Q: A tryptophan sits in a loop of this target, the transcription antitermination protein NusB from Planctomycetota. What does a minibinder have to work with around it?

Target: MYRRSKAREVALQLLYRVDLNPSLSKAQVAEFITARINDQISRDFALLLYQQTMQNLSQIDAMLVQSAENWRLPRMAAVDRNLLRLGTFELSHQKETPSEVVLNESIELAKRFGTADSPSFVNGILDKICSTERPKPENA

Starting binder, 90 residues: PSEEEKIINAIILKQVAVIIKRIEKLLKRLEELRRIFPNDSKLRYQAHGYKNELELLKNIDLAPKYKKRALEELESNVKEVVAEWEKKAQ

Modelled complex:
Amino acid sequence: MYRRSKAREVALQLLYRVDLNPSLSKAQVAEFITARINDQISRDFALLLYQQTMQNLSQIDAMLVQSAENWRLPRMAAVDRNLLRLGTFELSHQKETPSEVVLNESIELAKRFGTADSPSFVNGILDKICSTERPKPENA
Amino acid sequence: PSEEEKIINAIILKQVAVIIKRIEKLLKRLEELRRIFPNDSKLRYQAHGYKNELELLKNIDLAPKYKKRALEELESNVKEVVAEWEKKAQ
């Protein structure tokens, strides 16, 4: 079982669900995670991804609007929008996770839950955000 | 759920069925527009995305009032996109 991949999957599902049901409670989130993930490390990671993405949502959405030329957030597919939110959080706030891992995991989730167009759409926007949030440093 | 909640939910689910049929008609129109613009990747993205979202909303375990709200938002978005592409087709 791919521990970090499952945590990202569950976080995506939670982000999608809270869009549809803003009354989603802390207890319901915990129950959703517990029902789908068996080990505590992965459960903690799923909760962190969900909570921190939601806590920073306005900043994350602003970054997406700037990076997604010719696309308004409501016009994006809901799965793609929430994948972008999750990936943007990881690229900007989880610097210990290599950017290549974040991009690959986001593309895999896009293949599983999105349409045939989702992987290229998500990759194009996250790659641009990666360039901004993870610039290659000058020679140290 | 109370007997009142069951009656309210039944009314909402009938409304949901009507909204779904309206969205399906809009999606058929969007697919017809794809024949006019067969190589447009944005139109393809929109058509595939809205069809996928409709199917997700039809199958999600969600209280009827939230399902109705999400479908109304989807209908509004698809209607605007169809109108924009119809204008381009003139």
């Amino acid at each position: 079982m791919y521990r970090r991949s499952k945590a990202r999957e569950v976080a995506l599902q939670l982000l999608y669900r809270v869009d549809l049901n803003p009354s989603l409670s802390k207890a319901q989130v915990a129950e959703f995670i517990t029902a789908r993930i068996n080990d505590q490390i992965s459960r903690d990671f799923a909760l962190l991804l969900y909570q921190q993405t939601m806590q920073n949502l306005s900043q994350i959405d602003a970054m997406l609007v700037q990076s997604a030329e010719n696309w308004r957030l409501p016009r994006m597919a809901a799965v793609d929008r929430n994948l972008l939110r999750l990936g943007t959080f990881e690229l900007s706030h989880q610097k210990e996770t290599p950017s290549e891992v974040v991009l690959n995991e986001s593309i895999e989730l896009a293949k599983r839950f999105g349409t045939a167009d989702s992987p290229s759409f998500v990759n194009g926007i996250l790659d641009k955000i990666c360039s901004t949030e993870r610039p290659k440093p000058e020679n140290a | 759920p109370s007997e009142e909640e069951k009656i309210i939910n039944a009314i909402i689910l009938k409304q949901v069925a009507v909204i779904i049929k309206r969205i399906e008609k809009l999606l058929k129109r969007l697919e017809e527009l794809r024949r006019i613009f067969p190589n447009d990747s944005k139109l393809r993205y929109q058509a595939h995305g809205y069809k996928n979202e409709l199917e997700l909303l039809k199958n999600i375990d969600l209280a009827p009032k939230y399902k109705k709200r999400a479908l109304e938002e989807l209908e509004s978005n698809v209607k605007e996109v169809v109108a924009e592409w119809e204008k381009k087709a003139q």

A: The target's Trp71 offers a broad aromatic surface, and the site also includes charged Arg75, Asp80 and Asp117 and a patch around Tyr16 and Leu20. The binder meets it with its second and third helices and the loop between them. Every structure and outcome here is computed, with each verdict resting on a predicted interface and none on an experiment. Each variant is compared with the baseline, the best design so far. Edited residues are always the binder's, and their partners are the target's.

Q: What happens with His48→Gln, Leu62→His and Glu84→Gln together?

A: In helix 2, His48 lies against Thr115 and hydrogen-bonds to Asp117. Leu62, in the loop, rests on Leu20, and Glu84, in helix 3, forms a salt bridge with Arg75. The variant scores far below the baseline and cannot be placed reliably on the target. Losing a hydrophobic contact or a charge pair could each be costly.

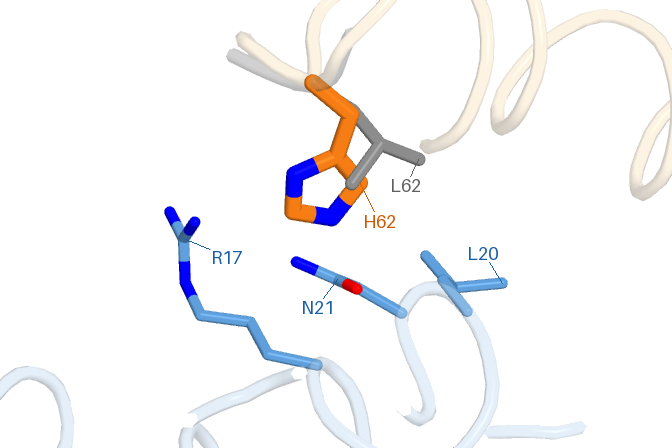
Leu62→His is overlaid on the earlier pose near target Arg17, Leu20 and Asn21, with the old side chain gray, the new one orange and target residues blue. In every panel, a dashed line is a polar contact in that particular model; the description keeps to bonds found in a majority of the models.

Q: And His48→Tyr with Ala70→Ser and Glu84→Asp?

A: His48 and Glu84 start with those same contacts, while Ala70 in helix 3 grazes Leu20. The modelled interface deteriorates. Tyr48 lies against Thr115 and Asp117 without the hydrogen bond, Ser70 still grazes Leu20, and Asp84 keeps the salt bridge. No single edit can be blamed.

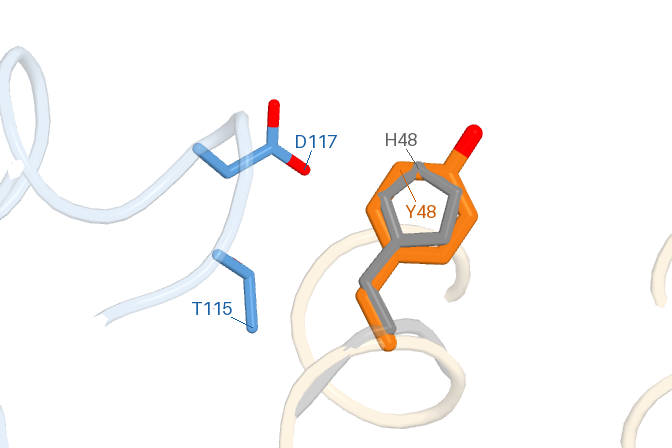
His48→Tyr is shown with target Thr115 and Asp117.

Q: What does Tyr45→Phe do?

A: Tyr45, in helix 2, nestles against Trp71, Asp80 and Phe121 and hydrogen-bonds to Asp80 and the Ala77 backbone. The edit is predicted to diminish binding sharply, leaving no trustworthy arrangement. Phenylalanine lacks only the hydroxyl, so that group probably anchors the ring by satisfying polar partners in an otherwise aromatic setting.

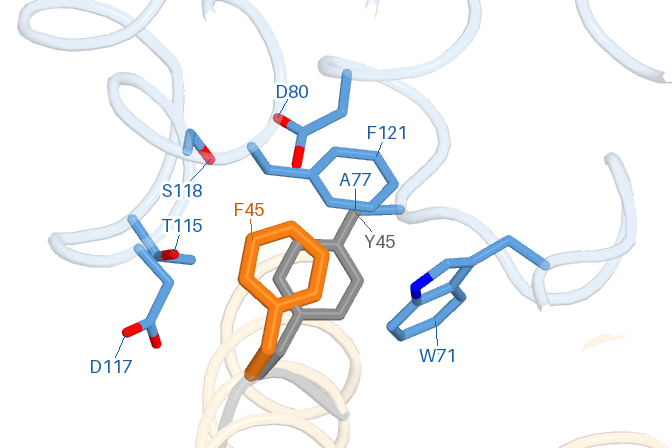
Tyr45→Phe is overlaid on the earlier pose among target Trp71, Ala77, Asp80 and Phe121.

Q: How about Lys42→Tyr, Tyr66→Gln and Glu80→Tyr?

A: Lys42, in helix 2, runs along Trp71 and hydrogen-bonds to the Asn70 backbone. In helix 3, Tyr66 touches Asn21 and Glu80 pairs with Arg75. This variant is predicted to bind much more weakly, and its position is uncertain. Three separate contacts are disturbed, so the cause stays open.

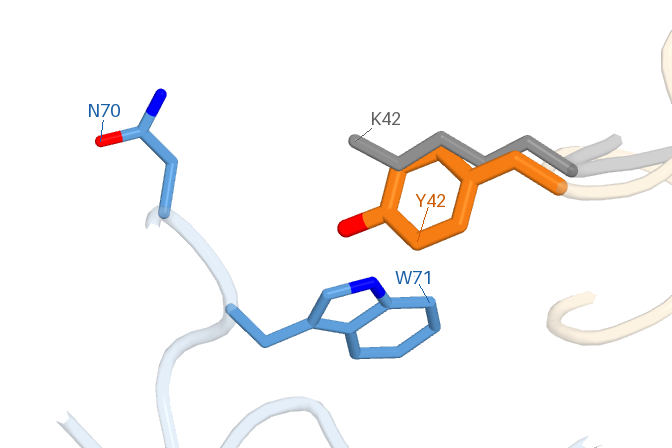
Lys42→Tyr is shown beside target Asn70 and Trp71.

Q: What of Arg44→Tyr, Glu53→Ser and Leu57→Ala?

A: All lie in helix 2: Arg44 forms a salt bridge with Asp117, Glu53 brushes Ala78, and Leu57 sits against Leu20. The set is expected to hurt badly, and no dependable docking emerges. Removing a positive charge and shrinking a hydrophobic side chain are both plausible causes.

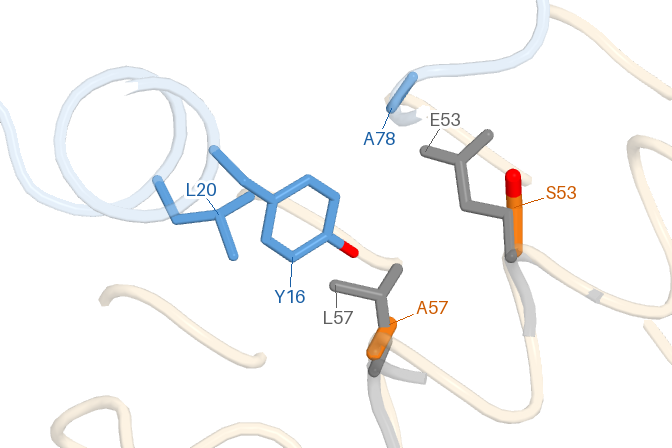
Glu53→Ser and Leu57→Ala are overlaid on the earlier pose near target Tyr16, Leu20 and Ala78.

Q: And Glu84→Gln alone?

A: Glu84 pairs with Arg75. The variant scores far below the baseline, again without a reliable placement. Glutamine is similar in size but neutral, which suggests that the negative charge matters, consistent with aspartate having kept the bridge. This edit could account for the earlier three-edit loss that included it, though it does not clear the other two.

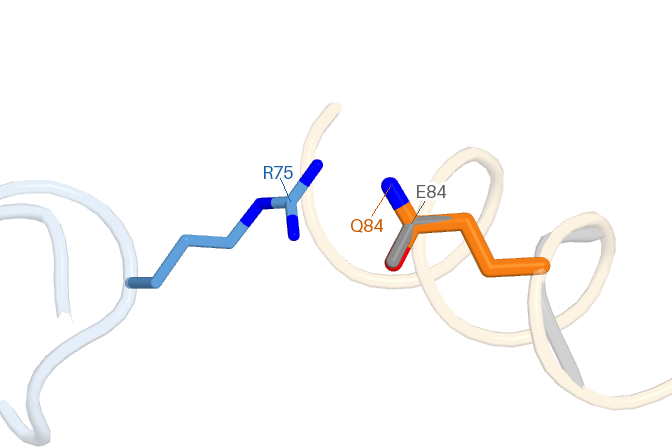
Glu84→Gln is overlaid on the earlier pose beside target Arg75.

Q: What follows from Asn52→His?

A: Asn52, in helix 2, hydrogen-bonds to the Phe113 backbone and touches Thr115. The edit is predicted to boost binding, and this variant becomes the baseline. His52 keeps both contacts and adds Gly114, while the binder's Glu53 now meets and hydrogen-bonds to Tyr16. The ring probably covers more of the target's loop while still supplying a hydrogen-bond donor.

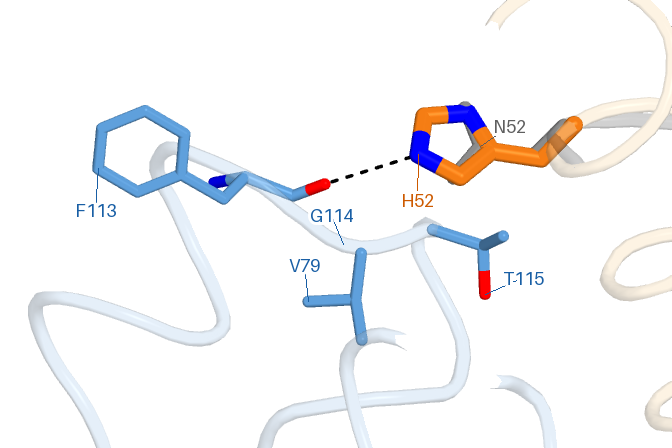
Asn52→His is shown with target Val79, Phe113, Gly114 and Thr115.

Q: Does Lys79→Glu make a difference?

A: Lys79, in helix 3, has no lasting contact with the target. The variant scores level with the baseline and is not kept. Glu79 also finds no partner, which likely explains why reversing the charge is tolerated. The binder's Glu53 stops packing against Tyr16 at no evident cost.

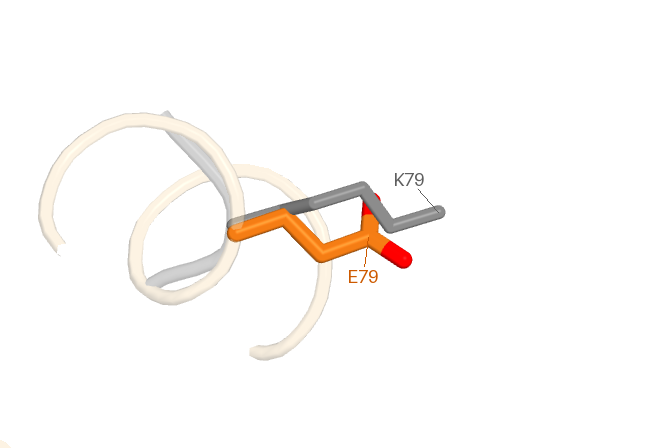
Lys79→Glu is shown with no target residue close enough to draw.

Q: What about Leu56→Glu?

A: Leu56, in helix 2, leans on Tyr16. The variant is predicted to bind more weakly. Glu56 only skims that ring, and the binder's Glu53 loses its hold on it too, although the binder's Glu80 gains a salt bridge with Arg72. A carboxylate is probably a poor substitute for leucine's nonpolar surface against an aromatic ring.

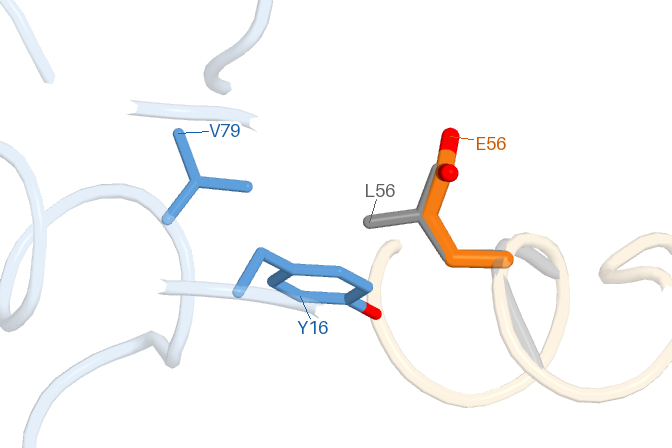
Leu56→Glu is shown near target Tyr16 and Val79.

Q: How does His48→Tyr fare by itself?

A: His48 touches Thr115 and hydrogen-bonds to Asp117. Predicted binding is essentially unchanged, so histidine stays. Tyr48 gives up the hydrogen bond but spreads across Thr115, Ala116 and Asp117, perhaps an even trade. That points toward Ala70→Ser or Glu84→Asp in the earlier combination, though the baseline has since changed.

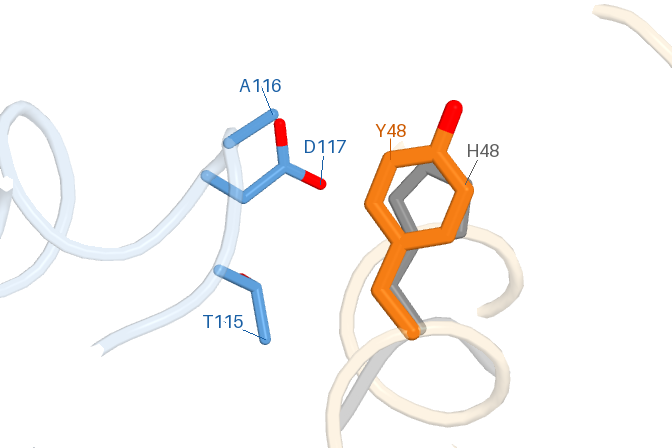
His48→Tyr is shown against target Thr115, Ala116 and Asp117.

Q: And Gln46→Tyr?

A: Gln46, in helix 2, rests on Trp71. The modelled interface improves, and the edit is carried forward. Tyr46 reaches both Trp71 and Arg75. The binder's Tyr50 gains a hydrogen bond to the Arg75 backbone, while its Val81 loses contact with that residue. An aromatic ring plausibly suits this spot because it can lie against both tryptophan and arginine.

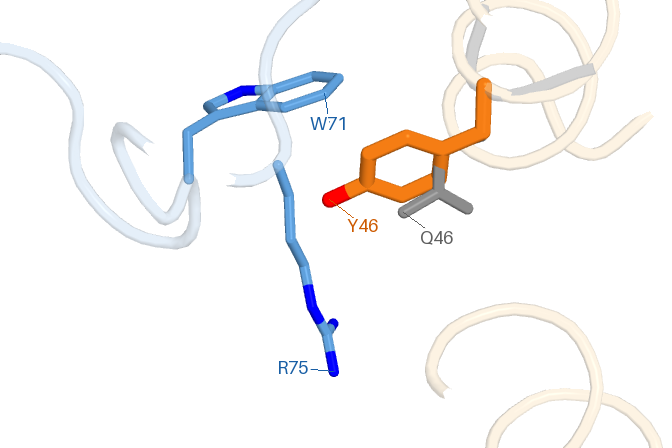
Gln46→Tyr is shown with target Trp71 and Arg75.

Q: What comes of Tyr45→Leu, Leu57→Phe and Arg69→His?

A: Tyr45 holds its hydrogen bonds and ring contacts, and Leu57 meets Leu20. Arg69, in helix 3, hydrogen-bonds to the Leu20 backbone and touches Pro22. The variant scores far below the baseline. Leu45 contacts Trp71, Asp117 and Phe121 but loses both hydrogen bonds. Phe57 stays on Leu20, His69 has no stable partner, and the binder's Ile60 leaves Tyr16. The missing hydroxyl is a likely contributor, given the phenylalanine result, but it is not isolated here.

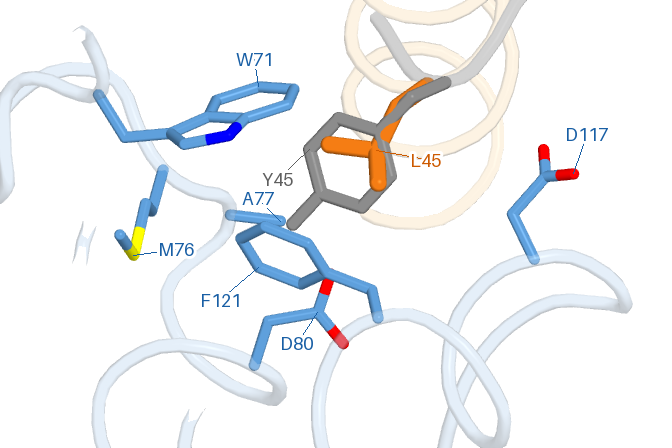
Tyr45→Leu is shown among target Trp71, Ala77, Asp80, Asp117 and Phe121.

Q: What about Glu53→Asp, Glu55→Phe and Val82→Ile?

A: In this baseline, Glu53 only brushes Tyr16 and Ala78. Glu55 in helix 2 and Val82 in helix 3 make no sustained target contact. Together the edits are expected to help, and all three enter the baseline. Asp53 hydrogen-bonds to the Ala78 backbone, and the binder's Ile60 gains contact with Arg17, while Phe55 and Ile82 stay clear of the target. The shorter acid may fit the backbone better, but the credit belongs to the set.

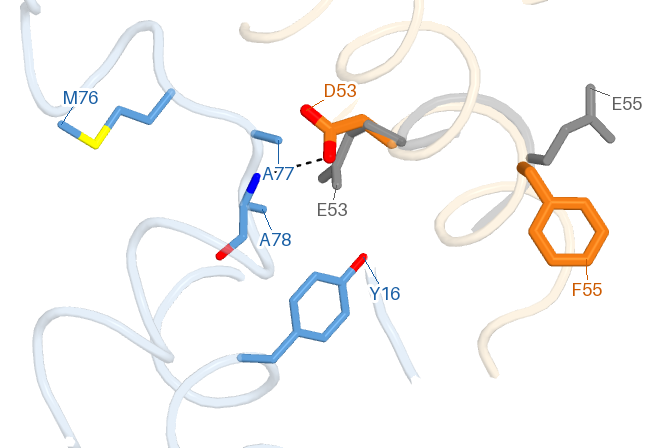
Glu53→Asp and Glu55→Phe are shown with target Tyr16, Met76, Ala77 and Ala78.

Q: Where does Lys42→Asn lead?

A: Lys42 lies along Trp71 and bonds to the Asn70 backbone. The variant scores about even with the baseline and is set aside. Asn42 keeps the Trp71 contact but loses the hydrogen bond, and the binder's Glu80 loses its bridge to Arg75. Neither link appears essential here.

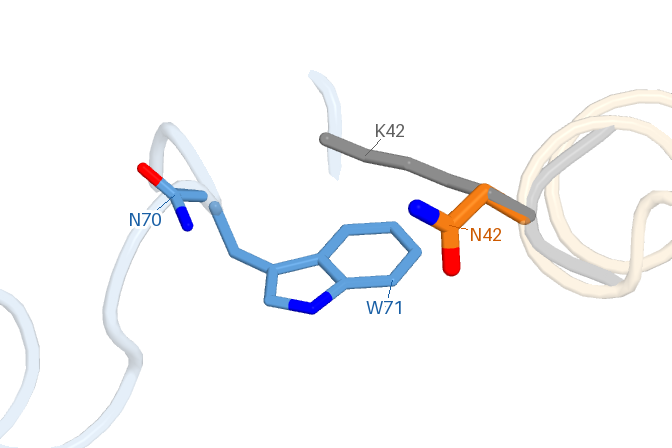
Lys42→Asn is shown beside target Asn70 and Trp71.

Q: And Gly49→Asp with Glu80→Ile and Glu84→Asn?

A: Gly49, in helix 2, just reaches Ala77 and Thr115, and both glutamates pair with Arg75. Predicted binding drops steeply, with no credible placement. Both of Arg75's acidic partners are gone, and aspartate may crowd the space over the glycine. Since neutralizing position 84 was already very costly alone, this says little about the other edits.

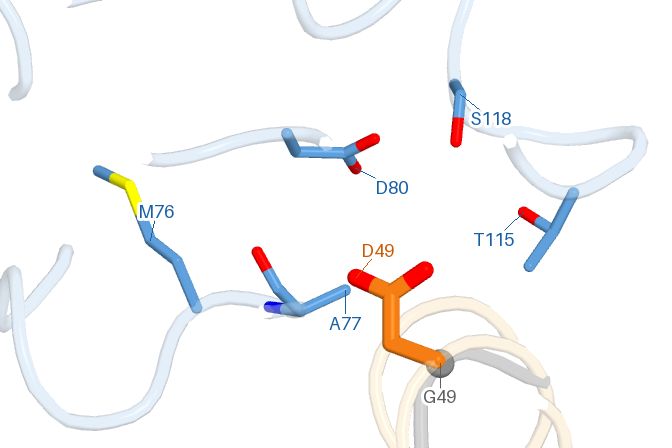
Gly49→Asp is overlaid on the earlier pose near target Met76, Ala77, Asp80, Thr115 and Ser118.

Q: What does Tyr66→Phe change?

A: Tyr66 rests against Asn21. The modelled interface holds steady, and the baseline keeps tyrosine. Phe66 touches Asn21 and Pro22, so the ring seems sufficient. Unlike the binder's Tyr45, this tyrosine has no hydrogen bond to the target to lose.

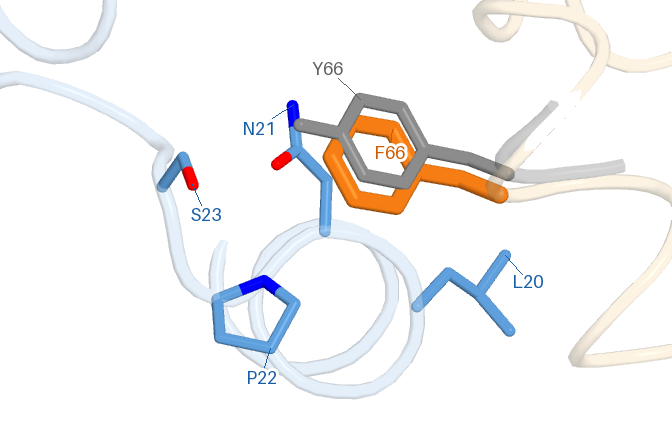
Tyr66→Phe is shown with target Leu20, Asn21, Pro22 and Ser23.

Q: How do Tyr46→Trp, Ile60→Tyr and Tyr66→Gln fare?

A: Tyr46 contacts Trp71 and Arg75, Ile60 in the loop contacts Tyr16 and Arg17, and Tyr66 meets Asn21. The variant is predicted to bind far more weakly. Yet Trp46 keeps both partners, Tyr60 adds Leu20 and a hydrogen bond to Arg17, and Gln66 touches and hydrogen-bonds to Asn21. The binder's Lys42 loses its bond to Asn70, but that seemed dispensable earlier. The contacts do not explain this result.

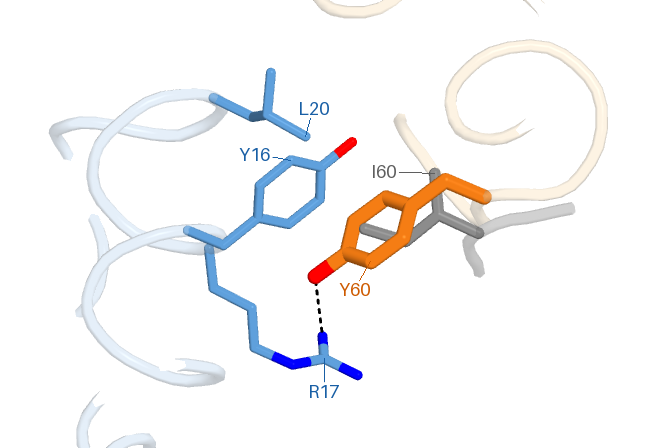
Ile60→Tyr is shown with target Tyr16, Arg17 and Leu20.

Q: And Glu80→Asp?

A: The binder's Glu80 forms a salt bridge with Arg75. The variant scores on a par with the baseline and is not adopted. The shorter aspartate hardly reaches Arg75, suggesting that this bridge is secondary to the one from Glu84.

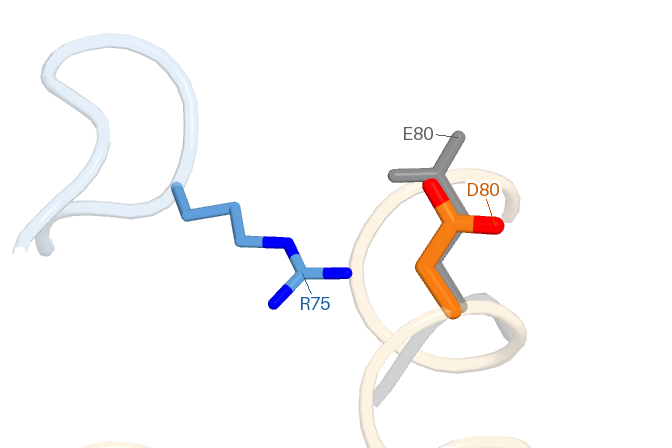
Glu80→Asp is shown near target Arg75.

Q: Which design comes out best overall?

A: The one carrying Gln46→Tyr, Asn52→His, Glu53→Asp, Glu55→Phe and Val82→Ile. It scores far above the start, and its interface is predicted with confidence.

Final binder: PSEEEKIINAIILKQVAVIIKRIEKLLKRLEELRRIFPNDSKLRYYAHGYKHDLFLLKNIDLAPKYKKRALEELESNVKEVIAEWEKKAQ

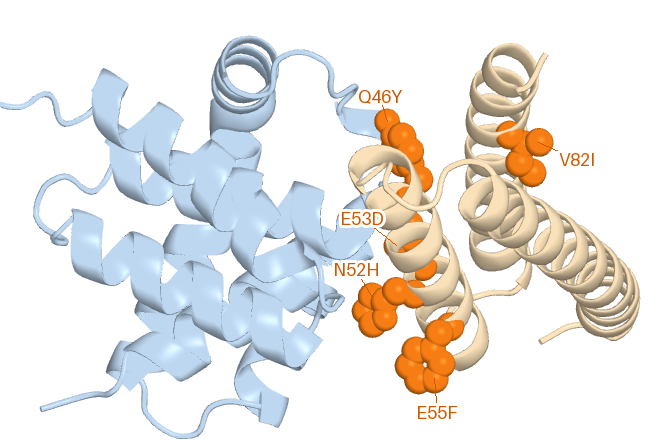
The final complex is shown with the target pale blue, the binder pale orange and the side chains that differ from the start as orange spheres.

Q: So what does this target want from a binder?

A: The predictions favor tyrosine at binder position 45, with its ring against the target's Trp71 and Phe121 and its hydroxyl available to Asp80 and the Ala77 backbone. They favor an acid at binder position 84, with glutamate the best supported, facing the target's Arg75. Tyrosine at 46 spans the target's Trp71 and Arg75, histidine at 52 fits the backbone around its Phe113 and Gly114, and nonpolar leucine at 56 suits its Tyr16.

Aspartate at binder position 53 has support only within a group of edits. The same caution applies to keeping the binder's Arg44 opposite the target's Asp117, and its Leu57, Ile60 and Leu62 on the patch around Tyr16 and Leu20. Binder positions 42, 48, 66, 79 and 80 tolerate the single edits tried.

The predictions argue against removing the hydroxyl at 45, neutralizing 84 or putting an acid at 56, and against assuming that extra contacts mean a better interface.